Scientist: This site mixes oily side chains with charged ones, so a binder has to cover the former without stranding the latter away from water. The target is a polymerase beta nucleotidyltransferase domain-containing protein from Aquificales.

Its sequence is: MISEELKSQIIEVISKHLEMDKCVVVLFGSEALGEATGRSDIDLGVDCVEPISDSVFLELERALNEEVNTLKKIDLVELSDLDEDFLLFALKGAIIWHVGRDYLRSWIKRKEPLKS

The starting nanobody is: QVQLQESGGGLVQPGGSLRLSCAASGFTSNVLLMSWVRQAPGEGREWVSYISLDGDWTYYADSVKGRFTIARDNVKNTLYLLMDSLKSDDTAVYYCARLTLVRPFGLFDDDAAVWGQGTQVTVSS

This is the structural model for those sequences.
């Protein structure tokens, strides 16, 4: 299990690079499923209303692995880049760490029927 | 195993009020939102209101804005819909739904929603 202290460090680093109101952050993989060992990576997924630029993404991944106080590798993926089958598998059992209000609003507006 | 049980429906006169309740059991870590949905006879489903899991964000359909209030009681693990100034157009079966994140942005999957059994609200003179 990832400590609340480690989670807070991770979220703080992410908040320096992304507009958190427009994004969701999830923990997935072995840490989310309670199957992690001491050697397991920390798998983080992010999804934002606007795509993350390649330069911002690379800098964020670097910052997560250099500024967060852990010996575990932090693997960051942008969820929109994954194929559907992997997404369904990865998000099963995922733990939502952060949900932005603008992300929710945009998500709901896209789902409302055009003629209700 | 997640189960949702709605209650509080009934027959009420126009202008009246009702409070719907949704008791939730079970736990899922990927819950994004909870919602009230209604379905009138012979019509499709209408998403009435949403609330974030922490309760800080709410959304209302235009048809109910200003008249309905969604709320969550974290101690009782219960979702509420407070309905005021009821109209005949509000007659429907009201369902509670728990919405999980199973697809990224822009995909709302009905298979990801967990539904209750529904409670009938009838507004008639």
């Amino acid at each position: 299990m990832i400590s609340e202290e480690l989670k807070s460090q991770i979220i703080e680093v992410i908040s320096k690079h992304l507009e958190m109101d427009k994004c969701v952050v999830v923990l997935f993989g072995s840490e989310a499923l309670g199957e992690a060992t001491g050697r397991s990576d920390i798998d983080l997924g992010v999804d934002c209303v606007e795509p993350i630029s390649d330069s911002v993404f690379l800098e964020l991944e670097r910052a997560l692995n250099e500024e967060v106080n852990t010996l575990k590798k932090i693997d960051l993926v942008e969820l929109s880049d994954l194929d559907e089958d992997f997404l369904l598998f990865a998000l099963k059992g995922a733990i939502i760490w952060h949900v932005g209000r603008d992300y929710l609003r945009s998500w709901i507006k896209r789902k409302e029927p055009l003629k209700s | 195993q997640v189960q949702l049980q709605e209650s509080g429906g009934g027959l009420v006169q126009p202008g009246g009020s009702l409070r719907l309740s949704c008791a939730a059991s079970g736990f899922t870590s990927n819950v994004l939102l909870m919602s009230w949905v209604r379905q009138a006879p012979g019509e499709g489903r209408e998403w009435v209101s949403y609330i974030s899991l922490d309760g800080d964000w709410t959304y209302y359909a235009d048809s109910v804005k200003g008249r309905f209030t969604i709320a969550r009681d974290n101690v009782k693990n219960t979702l509420y819909l407070l309905m005021d100034s009821l109209k005949s157009d509000d007659t429907a079966v009201y369902y509670c739904a728990r919405l999980t994140l199973v697809r990224p942005f822009g995909l709302f999957d009905d298979d990801a929603a967990v539904w209750g059994q529904g409670t009938q609200v009838t507004v008639s003179s």

Colleague: All the structures and binding outcomes here are computed predictions rather than measurements. Numbering runs sequentially along each chain, with no antibody scheme. Each round mutates the working design, meaning the best so far.

Scientist: Is Leu101Ile with Phe108Tyr, both in the CDR3 loop, harmful or helpful to the complex?

Colleague: Helpful, the prediction says, and both are kept. Binder residue 101 moves from target Leu91 to Val24 and Ile96. Binder Tyr108 only grazes target Lys111, where phenylalanine makes a backbone hydrogen bond besides touching target Trp107. Binder Asn30 gains a hydrogen bond to target Lys92's backbone. Neither mutation can be credited alone.

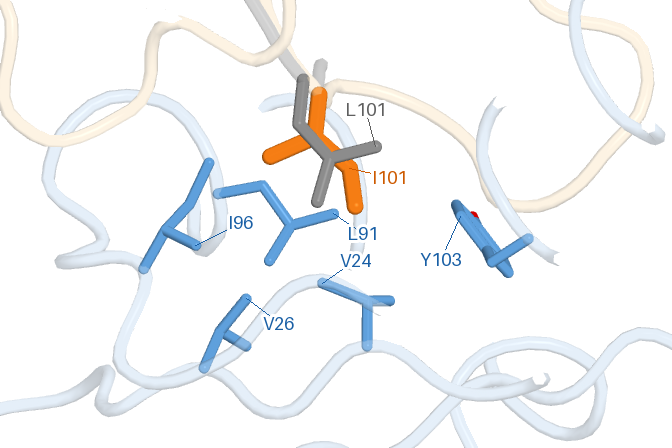
Leu101Ile near target Val24, Leu91 and Ile96, with the old side chain gray, the new orange and target residues blue. Here and below, any dashes link polar atoms that lie close in one sampled model; the text goes by what most predictions agree on, which may be fewer bonds.

Scientist: How do Leu33Phe in CDR1 and Asp109Ser in CDR3 alter recognition?

Colleague: Predicted recognition worsens greatly. Binder Leu33 lies against target Leu104, Trp107 and Ile108, and binder Asp109 against target Leu114, but the variant cannot be placed reliably. A rigid ring may crowd that helix, though the serine could also be responsible.

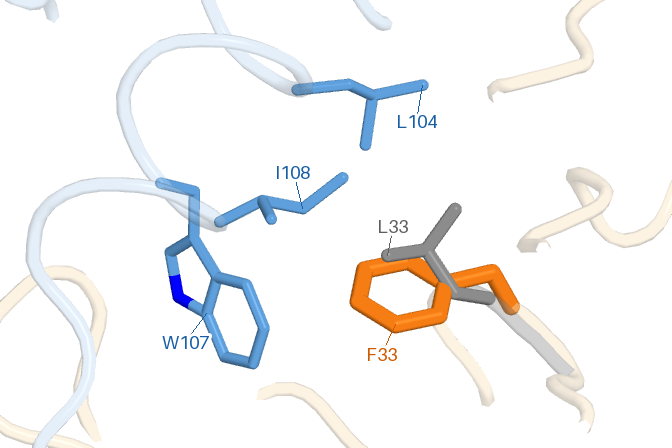
Leu33Phe beside target Leu104, Trp107 and Ile108.

Scientist: If the working design acquires Tyr50Arg in CDR2 and Asp109Leu, which way would binding move?

Colleague: Steeply downward, by prediction. Binder Tyr50 covers target Ile108, a nonpolar partner that probably suits arginine poorly. With Asp109 also replaced and no dependable arrangement emerging, the cause stays uncertain.

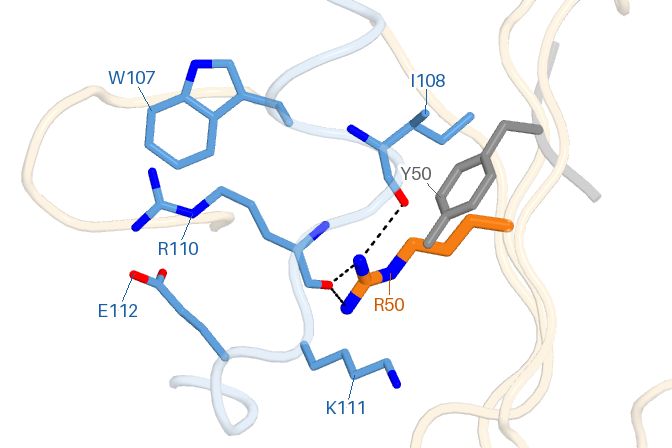
Tyr50Arg near target Ile108, Arg110 and Lys111.

Scientist: How do Asn30Leu in CDR1 and Tyr59Ile in CDR2 look for binding?

Colleague: Very poor; modelled binding deteriorates and the complex is ill defined. Binder Asn30 hydrogen-bonds to the target backbone at Leu91 and Lys92, which a leucine side chain cannot do. That seems the likelier loss, since binder Tyr59 only brushes target Ile108.

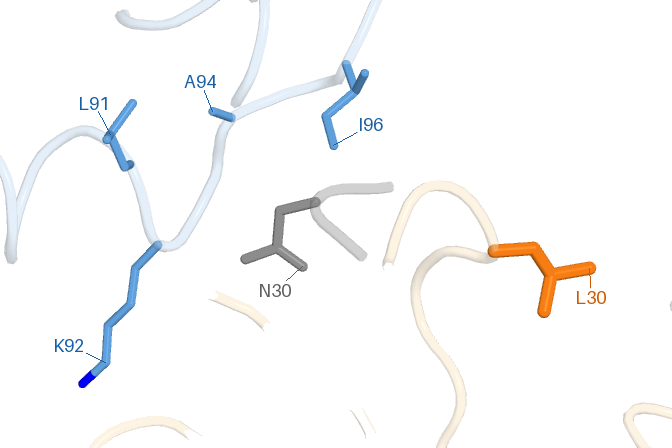
Asn30Leu, overlaid on the earlier pose, near target Leu91, Lys92 and Ala94.

Scientist: Your verdict on Leu32Asp in CDR1 with Leu99Phe in CDR3: a help, a hindrance or neither?

Colleague: A major predicted hindrance, leaving no trustworthy placement. Binder Leu32 nestles among target Val99, Leu104 and Trp107, and binder Leu99 touches the same tryptophan. Burying aspartate's charge there is probably costly, and phenylalanine may add crowding.

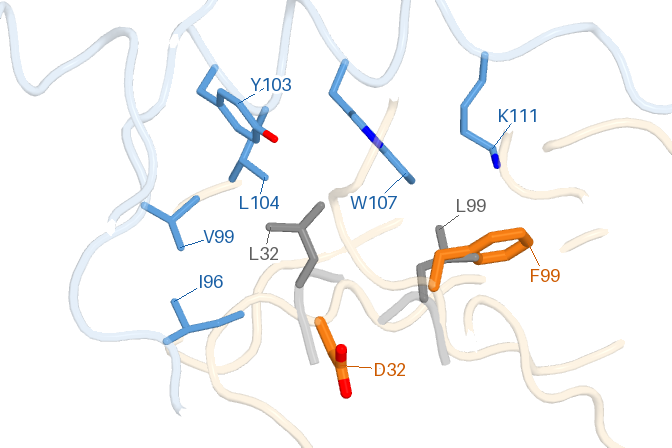
Leu32Asp and Leu99Phe, overlaid on the earlier pose, near target Val99, Leu104 and Trp107.

Scientist: Is Asn30Asp with Tyr108His harmful or helpful?

Colleague: Neither; it is predicted to be roughly neutral, so the working design stands. Binder residue 30 trades its bonds to target Leu91 and Lys92 for a backbone-to-backbone hydrogen bond with Ala94, which may compensate. Binder His108 finds no steady partner, but the tyrosine has little contact to lose.

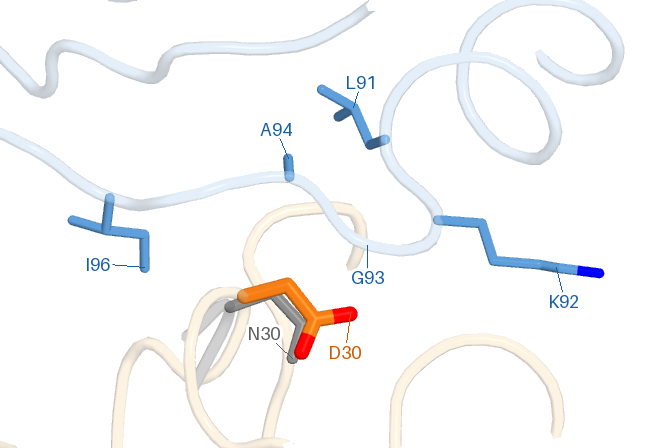
Asn30Asp beside target Leu91, Lys92 and Ala94.

Scientist: How does Arg103Pro, in CDR3, alter recognition?

Colleague: Computed recognition worsens. Arginine's salt bridge to target Glu84 gives way to proline contacts with target Val24, Leu79 and Trp107. The binder shifts, and its Ser29 loses hydrogen bonds to target Ala94 and Ile96, plus contact with Ile95. Those losses may outweigh the new packing.

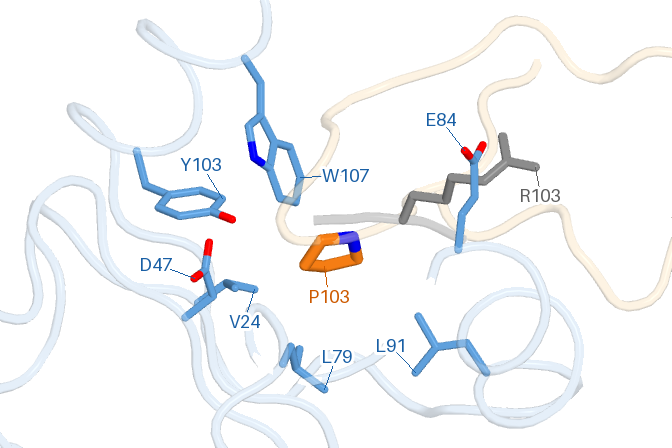
Arg103Pro with target Val24, Leu79, Glu84 and Trp107.

Scientist: Suppose the working design takes Trp57Phe in CDR2. Where would binding go?

Colleague: Sharply upward, by prediction, and the mutation is carried forward. Either ring rests on target Arg101, Leu104, Arg105 and Ile108. The smaller one may fit this helix more comfortably, but the unchanged partners don't explain the gain.

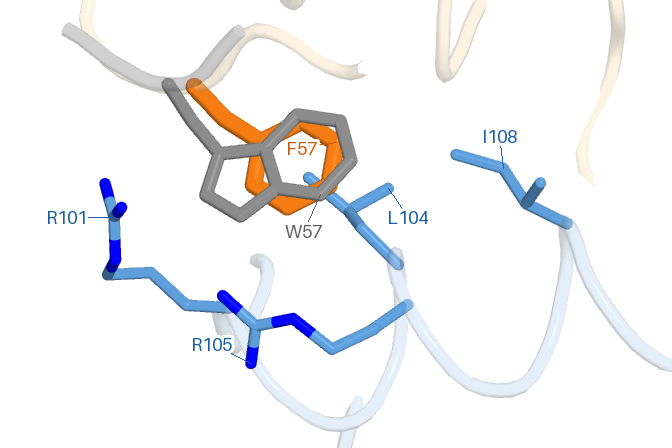
Trp57Phe against target Arg101, Leu104, Arg105 and Ile108.

Scientist: How does Arg103Pro look with binder Phe57 in place?

Colleague: Very poor; expected binding falls steeply. Arginine's salt bridge to target Glu84 and contact with Leu88 disappear, while proline meets target Val24 and Leu79. Again the binder moves, and its Ser29 lets go of target Ala94, Ile95 and Ile96, which plausibly contributes.

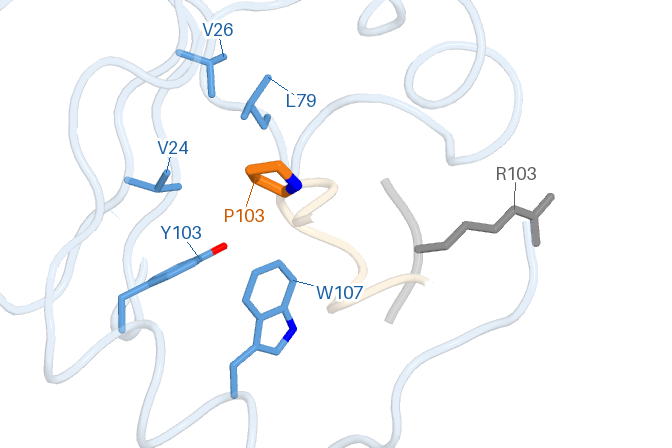
Arg103Pro, with the old binder overlaid on the new pose, near target Val24 and Leu79.

Scientist: Is Ile101Val a help, a hindrance or neither?

Colleague: A predicted hindrance. Binder Ile101 presses against target Val24, whereas valine, one carbon smaller, only skims target Val26 and Leu91. Binder Arg103 also loses packing against target Glu84. This nonpolar patch seems to reward the longer reach.

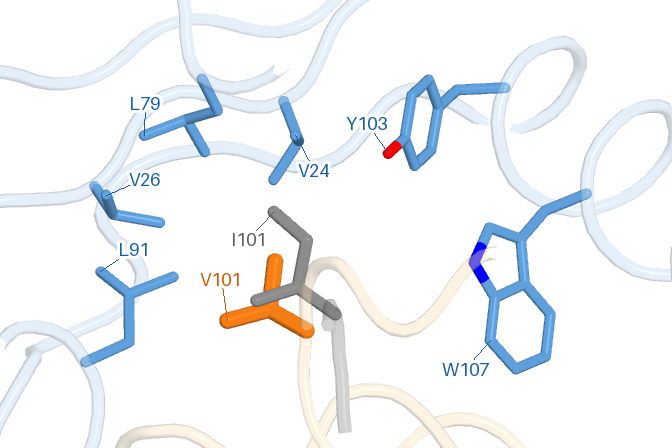
Ile101Val near target Val24, Val26 and Leu91.

Scientist: Is Asn30Asp harmful or helpful alongside Phe105Val in CDR3?

Colleague: Harmful, as modelled. Binder residue 30 exchanges its hydrogen bond to target Leu91 for a backbone one with Ala94. Binder Phe105 has no stable contact here, and valine hardly reaches target Arg110. The earlier neutral pairing of Asn30Asp casts some suspicion on valine, but the contacts don't settle it.

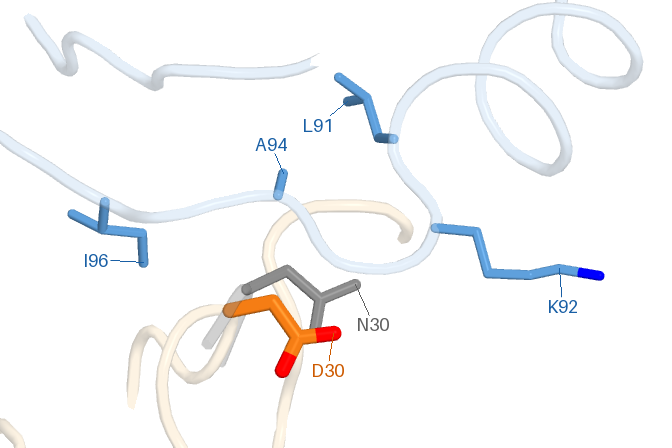
Asn30Asp near target Leu91, Ala94 and Ile96.

Scientist: How do Leu32Arg and Arg103Gln alter recognition?

Colleague: Predicted recognition worsens drastically, with no convincing complex. Arginine brings bulk and charge to where binder Leu32 meets target Ile96, Val99, Leu104 and Trp107, and neutral glutamine cannot keep the salt bridge to target Glu84. Either could matter.

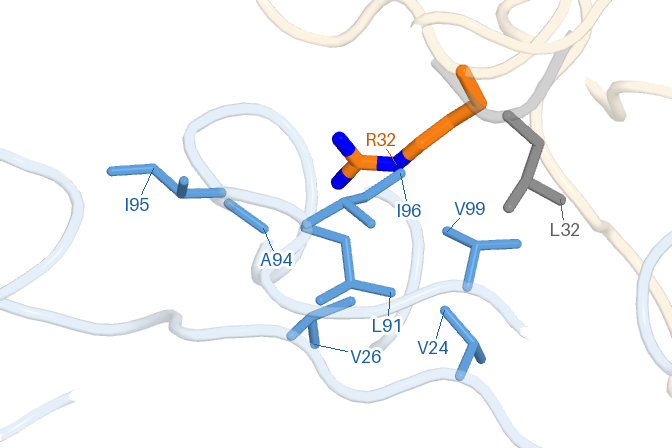
Leu32Arg, overlaid on the earlier pose, near target Ile96 and Val99.

Scientist: If the working design acquires Ser52Leu in CDR2, which way would binding move?

Colleague: Far downward, the prediction suggests. The small serine lightly touches target Leu104. Leucine reaches target Val99, but the binder shifts and its Ser29 loses target Ala94, Ile95 and Ile96. There is probably too little room for the extra bulk.

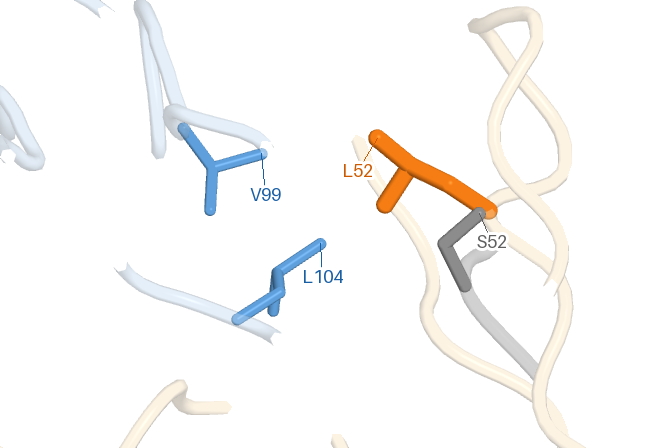
Ser52Leu beside target Val99 and Leu104.

Scientist: How does Tyr50Trp look together with Val102Thr in CDR3?

Colleague: Poor; computed binding deteriorates. Tryptophan still covers target Ile108 and Lys111 but lacks tyrosine's hydrogen bond to that lysine. Valine sits against target Leu88, while the more polar threonine only grazes Leu87, Leu88 and Leu91. New contacts from binder Pro104 to target Leu79, Ser80 and Leu87 apparently don't compensate.

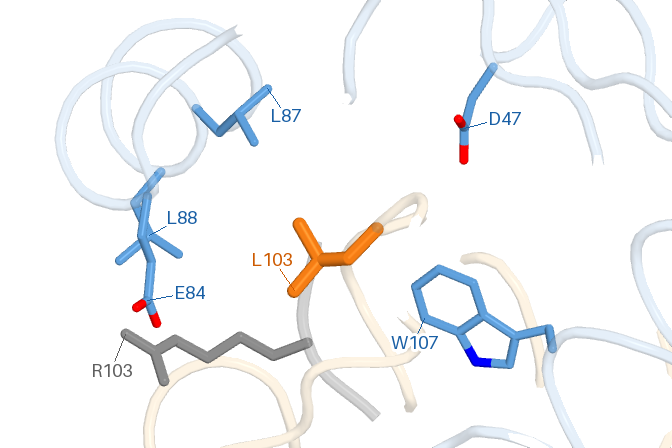
Tyr50Trp beside target Ile108 and Lys111.

Scientist: And your verdict on Arg103Pro with Pro104Leu?

Colleague: Before that comes a correction of order: Phe57Leu with Arg103Leu precedes the Tyr50Trp round, and is a severe predicted hindrance, with no reliable placement. It removes both the ring lying on target Arg101, Leu104, Arg105 and Ile108 and the salt bridge to target Glu84, so the blame cannot be divided.

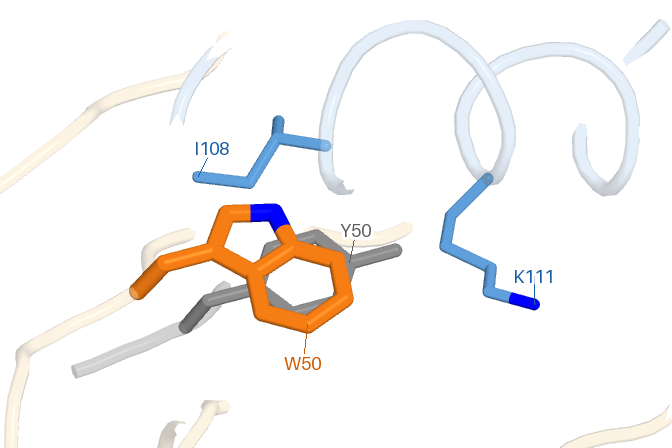
Tyr50Trp with target Ile108 and Lys111.

Scientist: Then is Arg103Pro with Pro104Leu a help, a hindrance or neither?

Colleague: A predicted help, and both are kept. The salt bridge goes, but binder Pro103 makes a backbone hydrogen bond to target Trp107. Binder Leu104 lies against target Tyr103 and Trp107, where proline only brushes the tryptophan. In the shifted pose, binder Ser29 loses its bond to target Ile96, while binder Asn30 gains one to target Ala94. Since Arg103Pro alone fares much worse, leucine probably lets the loop settle differently.

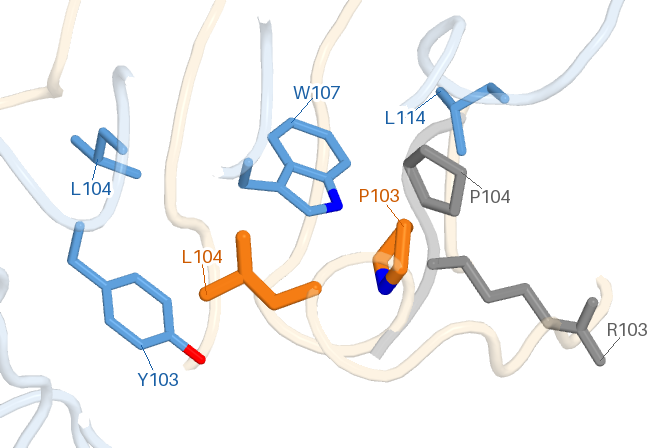
Pro104Leu and Arg103Pro, with the old binder overlaid on the new pose, near target Tyr103 and Trp107.

Scientist: Which design is best overall?

Colleague: The one carrying Trp57Phe, Leu101Ile, Arg103Pro, Pro104Leu and Phe108Tyr, predicted to bind far better than the start, with a confidently modelled interface.

Its sequence is: QVQLQESGGGLVQPGGSLRLSCAASGFTSNVLLMSWVRQAPGEGREWVSYISLDGDFTYYADSVKGRFTIARDNVKNTLYLLMDSLKSDDTAVYYCARLTIVPLFGLYDDDAAVWGQGTQVTVSS

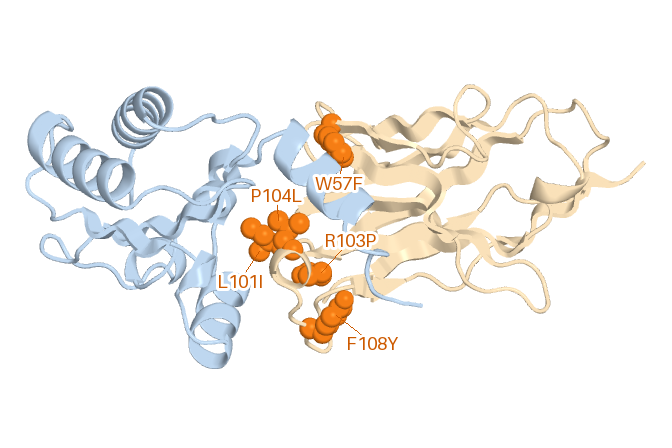
The final complex, with the target pale blue, the binder pale orange and side chains that differ from the start as orange spheres.

Scientist: What does this target want from a binder?

Colleague: The predictions favor well-sized nonpolar side chains on the target helix bearing Leu104, Trp107 and Ile108: binder leucines at 32, 33, 99 and 104, tyrosine at 50 and, most clearly, phenylalanine at 57. Binder Ile101 and Val102 cover the patch around target Leu91, while binder Ser29 and Asn30 hydrogen-bond to the nearby target backbone. Binder position 103 suits arginine facing target Glu84, or proline when leucine follows it.

They disfavor bulk at binder 52, shortening Ile101, and shifts that detach Ser29 altogether. Charge at binder 32 also looks risky, though that evidence comes only from paired mutations.